Side-chain replacements in a nanobody against an IS3 family transposase

The target is an IS3 family transposase from Bacilli: MAENLLNRDFVSEAPNQKWCTDITEMKDHVGNKLYLSAVIDLYDLFIVSYRYSNRNNNQLVEETIRAAFAANPQVKPLIHSDRGSQYTSYMYHGLMEEYGFVQSMSRAGYCLDNQPIERFFRLLKSEYYYRKKFDTAFHLEAGLNRFIDYYNKRRVTLKFNGLTPLMFRNQYEMAS

The starting nanobody, numbered sequentially along the chain, is: EVQLVESGGGLVQAGGSLRLSCVASGITIEESAIAWYRQPPGNERDWVATILDEQILYADSVKGRFTVSRDNAKNTLYLQMNSLEPEDTATYYCWDAFTLIWGQGTLVTVSS

Predicted starting complex, target first:
């Protein structure tokens, strides 16, 4: 079992030092399930990668992690998650060996240890998902793609003095 | 060439009002994230407000007293400053978050 290396230190001093990941469930208006797996960067709250499936399984997590490293080659972040079966699997440990990232996991019963990604899921649901009716899981997925693109690129936050996650990330990169 | 030109600063008594303008060229204000910052004498620049799309956010110190608006036809951003206090004395800058370009600033002095 991986240690809780994050230990509630959600502060990151640069992009791609600390990532959090989790899965959330949503449904279309007739009850078809859609699982969203996402990776959030703790520096800029940018959604690094995300994937969907009708099944909450290891493949969903594998695709999400591979997409994060495809978009950010050669980085070696700490990746924090809960203790879900996907993150304790042999598949996940294989990803750790392949990409060289460090695993961190929440302690059992400590909901605050995964708070940044859970805040993102609550925001996505309250600002978008609960306000709309989706005829199919495919329409829900398409809408979520547009929302996450908006979140990264166009949604301002007080945390960053009115910058978006992407702009805050770019400000660091331009200064470096 | 991207340029931001602030104007409208001046001397005002406490409790008074001023409206600052930021005229942009080389970018379209409607399509960008533009912020107001201020630099009090001898201090670092402090964030005041940001506008992007229909979203406007304010620093707590100015919320309720300052209002941002824009005129897309004139490619101009405004900062309406009401109920001014001596602590609002600063050089006010506009800043474009996409290009990282600053304006030259306009001085606001609030006398007691």
């Amino acid at each position: 079992m991986a240690e809780n290396l994050l230990n509630r230190d959600f502060v990151s001093e640069a992009p791609n030092q600390k990532w959090c990941t989790d899965i959330t469930e949503m449904k279309d208006h007739v009850g078809n399930k859609l699982y969203l797996s996402a990776v959030i960067d703790l520096y800029d709250l940018f959604i690094v990668s995300y994937r969907y499936s009708n099944r909450n399984n290891n493949q969903l997590v594998e695709e999400t992690i591979r997409a994060a490293f495809a978009a950010n080659p050669q980085v070696k972040p700490l990746i924090h998650s809960d203790r879900g079966s996907q993150y304790t699997s042999y598949m996940y440990h294989g990803l750790m060996e392949e990409y060289g990232f460090v695993q961190s996991m929440s302690r059992a019963g400590y909901c605050l240890d995964n708070q940044p990604i859970e805040r993102f899921f609550r925001l996505l649901k309250s600002e978008y998902y609960y306000r709309k009716k989706f005829d199919t899981a495919f329409h829900l997925e398409a809408g979520l793609n547009r929302f996450i693109d908006y979140y990264n690129k166009r949604r301002v936050t007080l945390k960053f003095n009115g910058l978006t996650p992407l702009m805050f990330r770019n400000q660091y990169e331009m200064a470096s | 060439e991207v340029q931001l030109v602030e104007s409208g600063g001046g001397l005002v008594q406490a409790g008074g009002s001023l409206r600052l303008s930021c005229v942009a060229s080389g970018i379209t204000i409607e399509e960008s994230a533009i912020a107001w910052y201020r630099q009090p004498p001898g201090n670092e620049r402090d964030w005041v407000a940001t506008i992007l799309d229909e979203q406007i956010l304010y620093a707590d110190s100015v919320k309720g007293r300052f209002t941002v608006s824009r005129d897309n036809a004139k490619n101009t951003l405004y900062l309406q400053m009401n109920s001014l206090e001596p602590e609002d004395t600063a050089t006010y800058y506009c800043w474009d978050a996409f290009t990282l370009i600053w304006g030259q600033g306009t001085l606001v002095t609030v006398s007691s």

All structures and effects on binding here are computational predictions, not measurements.

1. In this binder, I29V, S32H and A97P together boost predicted binding, and the variant becomes the incumbent, the design that further replacements build on. In CDR3, Ala97 only grazes the target's Leu163 and Met167, whereas Pro97 rests against both. CDR1 positions 29 and 32 make no lasting contact before or after. Proline's nonpolar ring plausibly suits this hydrophobic patch, though its contribution is not isolated.

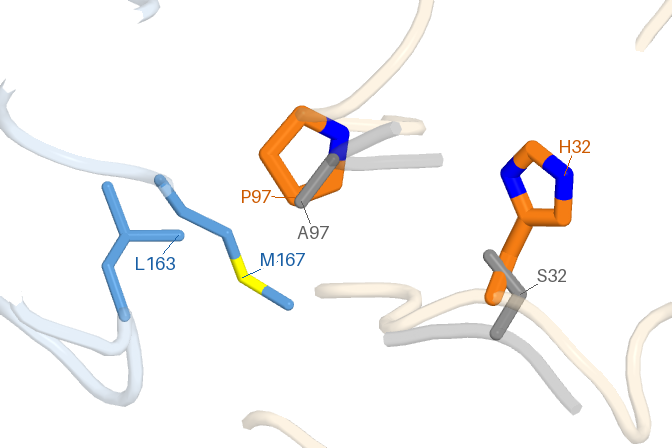
A97P and S32H with target Leu163 and Met167, showing old side chains in gray, new ones in orange and target residues in blue. Only one of the repeated predictions is pictured each time, with dashes for its possible hydrogen bonds; the text follows the consensus of the predictions, so the two can differ.

2. Against the target, combining D53E, L57T and W95I makes for a far worse predicted binder, with no reliable placement. In the incumbent, Asp53 in CDR2 forms a salt bridge with target Arg154, Leu57 in CDR2 covers target Val156, Thr157 and Leu158, and Trp95 in CDR3 meets target Leu163. Lengthening the acid or shrinking either hydrophobic side chain could be responsible.

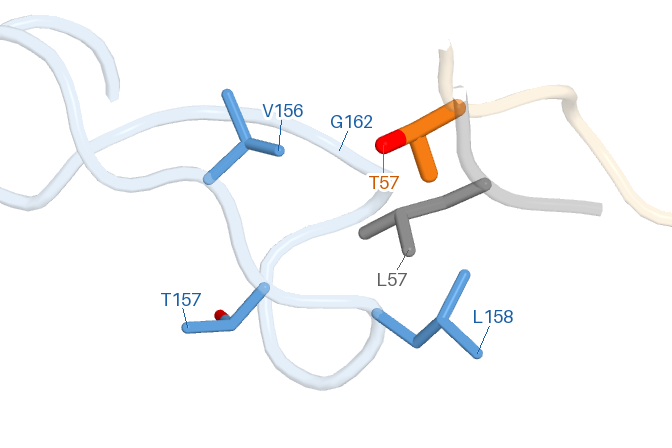
L57T with target Val156, Thr157 and Leu158.

3. The modelled interface after L57F is plausibly far less stable. Leucine lies along target residues 156 to 158, but with phenylalanine the binder finds no convincing position. Both are hydrophobic, so the difficulty is probably the ring's size or shape.

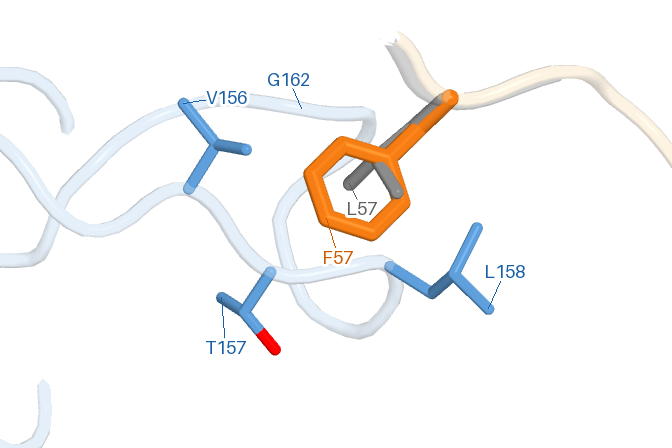
L57F overlaid on the incumbent's pose, with target Val156, Thr157 and Leu158.

4. With T50Q, L52D and L57I on the binder, predicted affinity falls far below the incumbent's. These CDR2 replacements alter Thr50, which hydrogen-bonds to the backbone of target Asn161, Leu52, which leans on target Arg154 and Val156, and Leu57 again. No dependable complex emerges. A charge beside nonpolar Val156 may be costly, but the three effects cannot be separated.

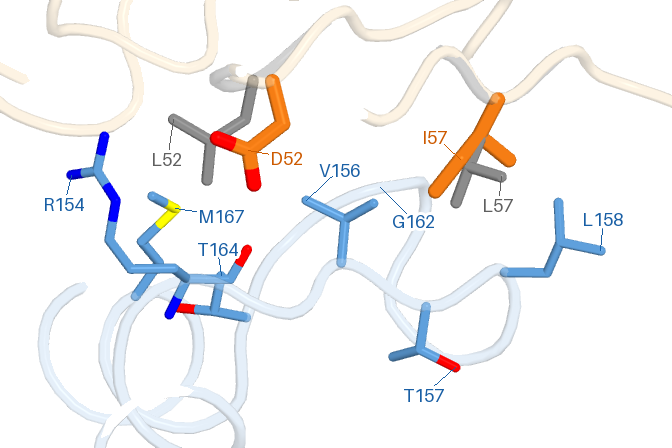
L57I and L52D overlaid on the incumbent's pose, with target Arg154, Val156 and Leu158.

5. In this binder, P97K sharply reduces predicted binding. Pro97 sits against target Leu163 and Met167, while the lysine variant cannot be placed with confidence. A flexible, charged side chain likely suits that patch poorly, and the loop may also miss proline's rigidity.

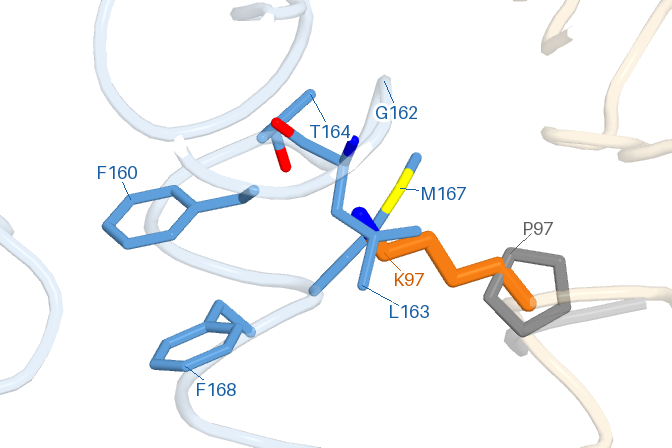
P97K overlaid on the incumbent's pose, with target Leu163, Met167 and their neighbours.

6. Against the target, F98Q makes for a better predicted binder and is carried forward. This CDR3 position touches target Met167 as either phenylalanine or glutamine, so the contacts do not explain the gain. They do suggest that the contact needs no aromatic ring.

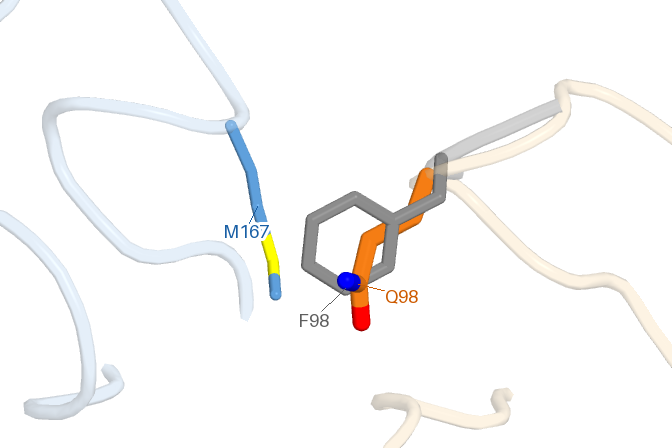
F98Q with target Met167.

7. After L52V, the computed interface is plausibly much less stable. Leu52 reaches target Arg154 and Val156, whereas valine leaves the binder's placement uncertain. Valine is still hydrophobic but is one carbon shorter and branches nearer the backbone, which suggests that reach matters here.

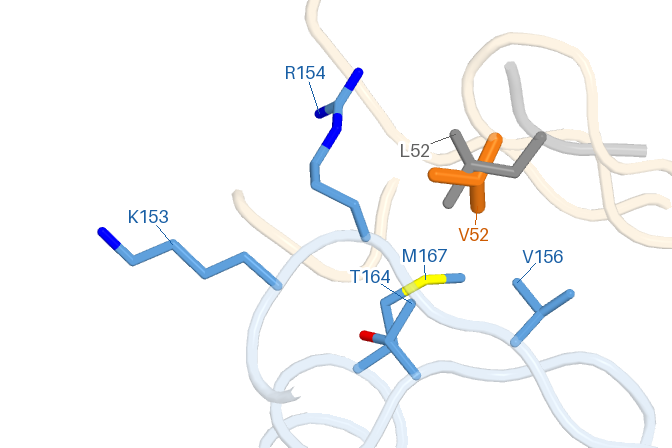
L52V with target Arg154, Val156, Thr164 and Met167.

8. The variant carrying E31G, L52H and L57Y has greatly decreased predicted affinity relative to the incumbent. Beforehand, the backbone of Glu31 in CDR1 hydrogen-bonds to target Arg154, and both leucines touch target Val156. Afterwards there is no trustworthy arrangement to inspect. More polar rings may substitute badly for the leucines, and glycine may loosen CDR1.

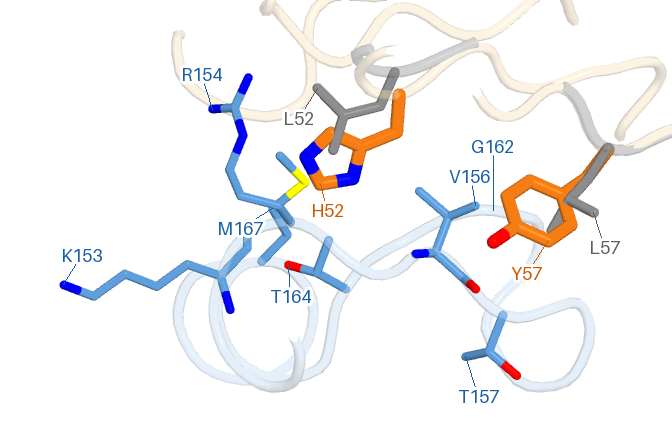
L57Y and L52H overlaid on the incumbent's pose, with target Arg154, Val156 and Thr157.

9. In this binder, L52F with L100N boosts predicted binding, and both join the incumbent. Phe52 keeps leucine's contacts with target Arg154 and Val156 and extends to Thr164 and Met167. In CDR3, Asn100 meets target Met174 just as leucine does. Elsewhere, the backbone of binder Pro97 gains a hydrogen bond to target Gln171, while that of Glu31 loses its bond to Arg154. Wider coverage by the ring is an attractive explanation, but neither replacement is tested alone.

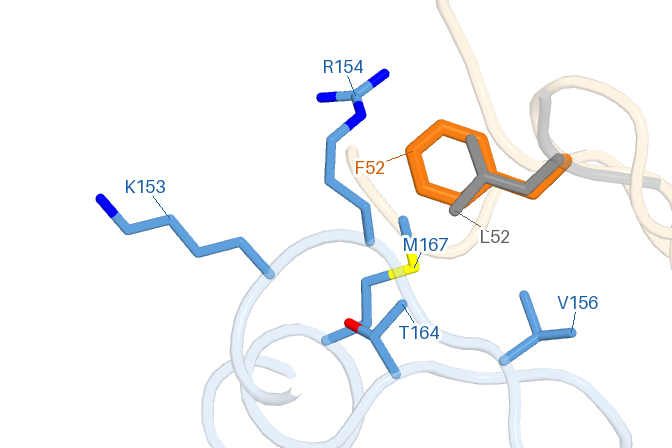
L52F with target Arg154, Val156, Thr164 and Met167.

10. Against the target, P97Y plus N100E makes for a much worse predicted binder, without a well-defined complex. The incumbent's Pro97 contacts target Leu163 and hydrogen-bonds through its backbone to Gln171, and its Asn100 lies against Met174. Tyrosine's bulk could disturb the loop, or glutamate's charge could be unwelcome beside methionine.

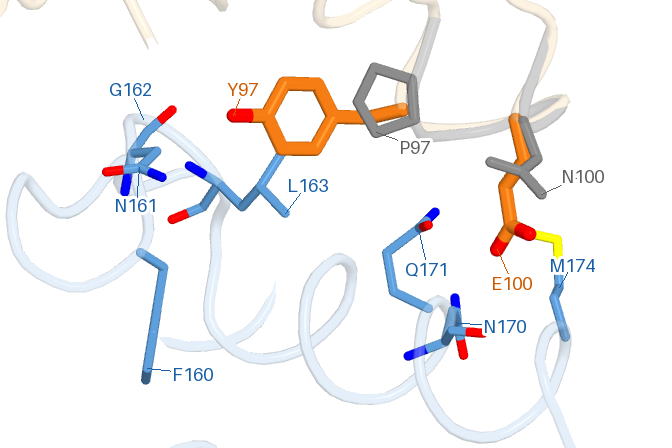
P97Y and N100E overlaid on the incumbent's pose, with target Leu163, Gln171 and Met174.

11. The modelled interface after F52V and L57A is plausibly far less stable. Binder Phe52 and Leu57 both touch target Val156 and between them cover several nearby residues. Trimming both probably removes too much nonpolar surface, and the variant has no clear seat on the target.

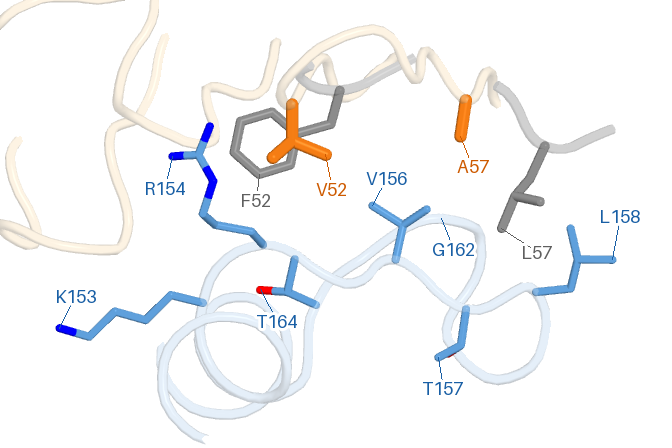
F52V and L57A with target Arg154, Val156, Leu158 and Thr164.

12. With T50S, Q55I and W95Q on the binder, expected affinity drops steeply. The incumbent's Gln55, in CDR2, hydrogen-bonds to the target backbone at Arg154 and Val156, which an isoleucine side chain cannot do. Serine might preserve Thr50's bond to target Asn161, but glutamine offers target Leu163 and Gln171 less surface than Trp95. With no reliable structure for the variant, these remain candidate causes.

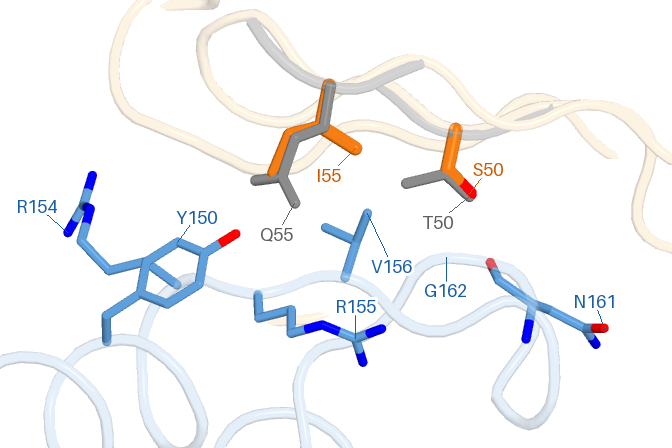
Q55I and T50S overlaid on the incumbent's pose, with target Arg154, Val156 and Asn161.

13. In this binder, L57Q reduces predicted binding. Gln57 still touches target Val156 and picks up Gly162, but gives up leucine's contacts with Thr157 and Leu158. A flexible polar side chain seems to be accommodated without replacing the hydrophobic packing.

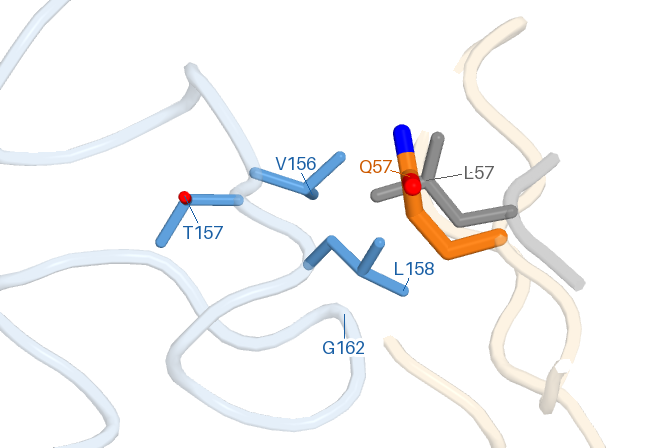
L57Q with target Val156, Thr157, Leu158 and Gly162.

14. Against the target, L57Y makes for a far worse predicted binder. Tyr57 touches target Val156, Thr157 and Leu158 just as leucine does, so the local contacts do not account for the drop. However, the backbone hydrogen bond between binder Pro97 and target Gln171 disappears. Perhaps the ring shifts how the whole binder sits, which would also fit the result for L57F.

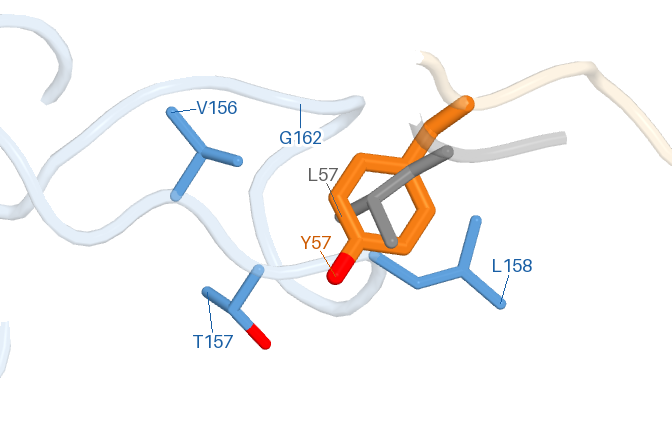
L57Y with target Val156, Thr157 and Leu158.

15. After D53W and L57F, the predicted interface is plausibly much less stable, and the binder's position is unresolved. Tryptophan cannot reproduce Asp53's salt bridge to target Arg154. Yet L57F alone is very damaging in variant 3, so this pair cannot show what the salt bridge is worth.

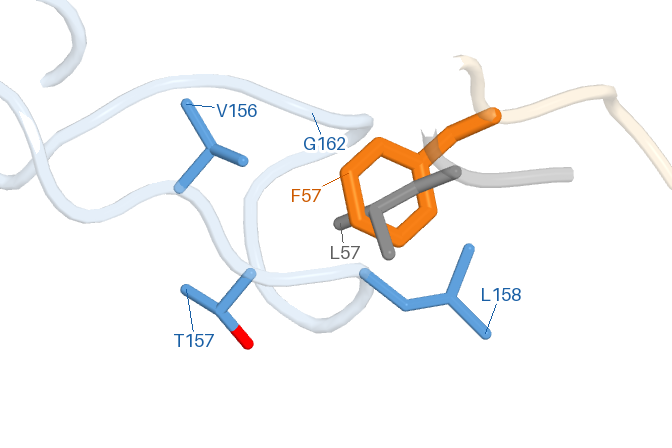
L57F with target Val156, Thr157 and Leu158.

16. The variant carrying A33R, Y58I and P97Y has much lower computed affinity than the incumbent. In CDR1, Ala33 touches only target Met167, while Arg33 adds Leu163 and hydrogen bonds to the backbone of Asn161 and Gly162. Binder Tyr97 contacts Leu163 and Met167, bonding to the latter's backbone in place of proline's bond to Gln171. Binder position 58 only brushes target Leu158 either way. Meanwhile, binder Thr50 loses its bond to Asn161, and Trp95 parts from Leu163 and Gln171. The larger side chains appear to gain contacts by displacing more useful ones.

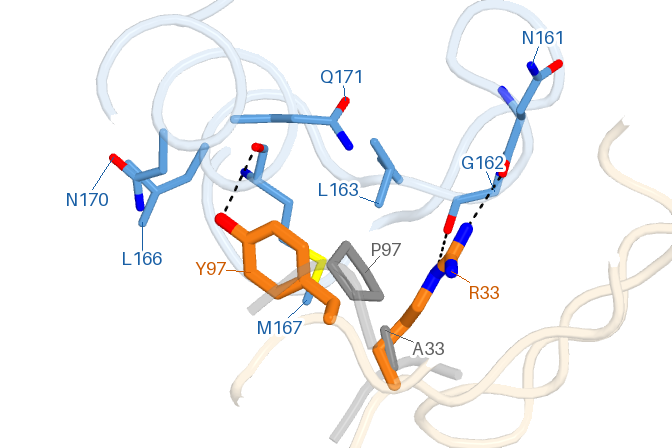
P97Y and A33R with target Asn161, Gly162, Leu163, Met167 and Gln171.

17. In this binder, F52S, Y58L and W95A together greatly reduce predicted binding, leaving no credible bound arrangement. The incumbent's Tyr58 scarcely reaches the target, but Phe52 spans target Arg154, Val156, Thr164 and Met167, and Trp95 covers Leu163 and Gln171. Losing those two rings is the likeliest cause.

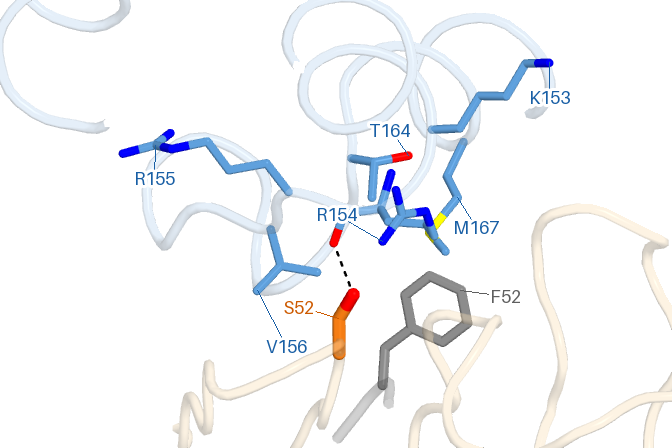
F52S with target Arg154, Val156, Thr164 and Met167.

The best design overall is variant 9, which carries I29V, S32H, L52F, A97P, F98Q and L100N. Its interface is modelled with confidence, and it is predicted to bind far better than the starting nanobody.

Its sequence is: EVQLVESGGGLVQAGGSLRLSCVASGITVEEHAIAWYRQPPGNERDWVATIFDEQILYADSVKGRFTVSRDNAKNTLYLQMNSLEPEDTATYYCWDPQTNIWGQGTLVTVSS

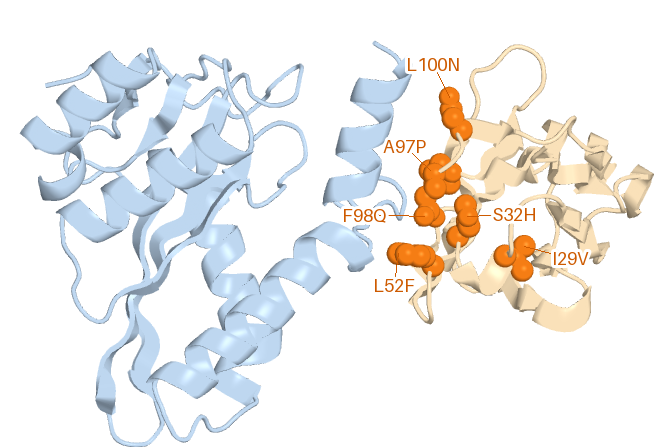
The whole final complex, with the target pale blue, the binder pale orange and side chains that differ from the start as orange spheres.

The predictions favor a binder that covers the target's loop from Arg155 to Thr164, and the helical residues on either side, with well-fitted hydrophobic side chains. At binder position 57 they favor leucine: glutamine is worse, and phenylalanine and tyrosine are far worse. At position 52 they favor a large nonpolar residue, with phenylalanine in the best design, leucine workable and valine apparently too short. Against target Leu163 and Gln171, the favored design presents Trp95 and Pro97, and lysine at 97 is strongly disfavored.

Around this packing, the best design retains hydrogen bonds to the target backbone from framework Trp47 and from Thr50 and Gln55, a salt bridge from Asp53 to target Arg154, and a small Ala33 against target Met167, although none of these is tested alone. Binder positions 98 and 100 accept neutral amides beside the target's methionines. The predictions argue against shrinking the main hydrophobic side chains, putting charge against the nonpolar patches, and adding bulk that wins new contacts at the expense of existing ones.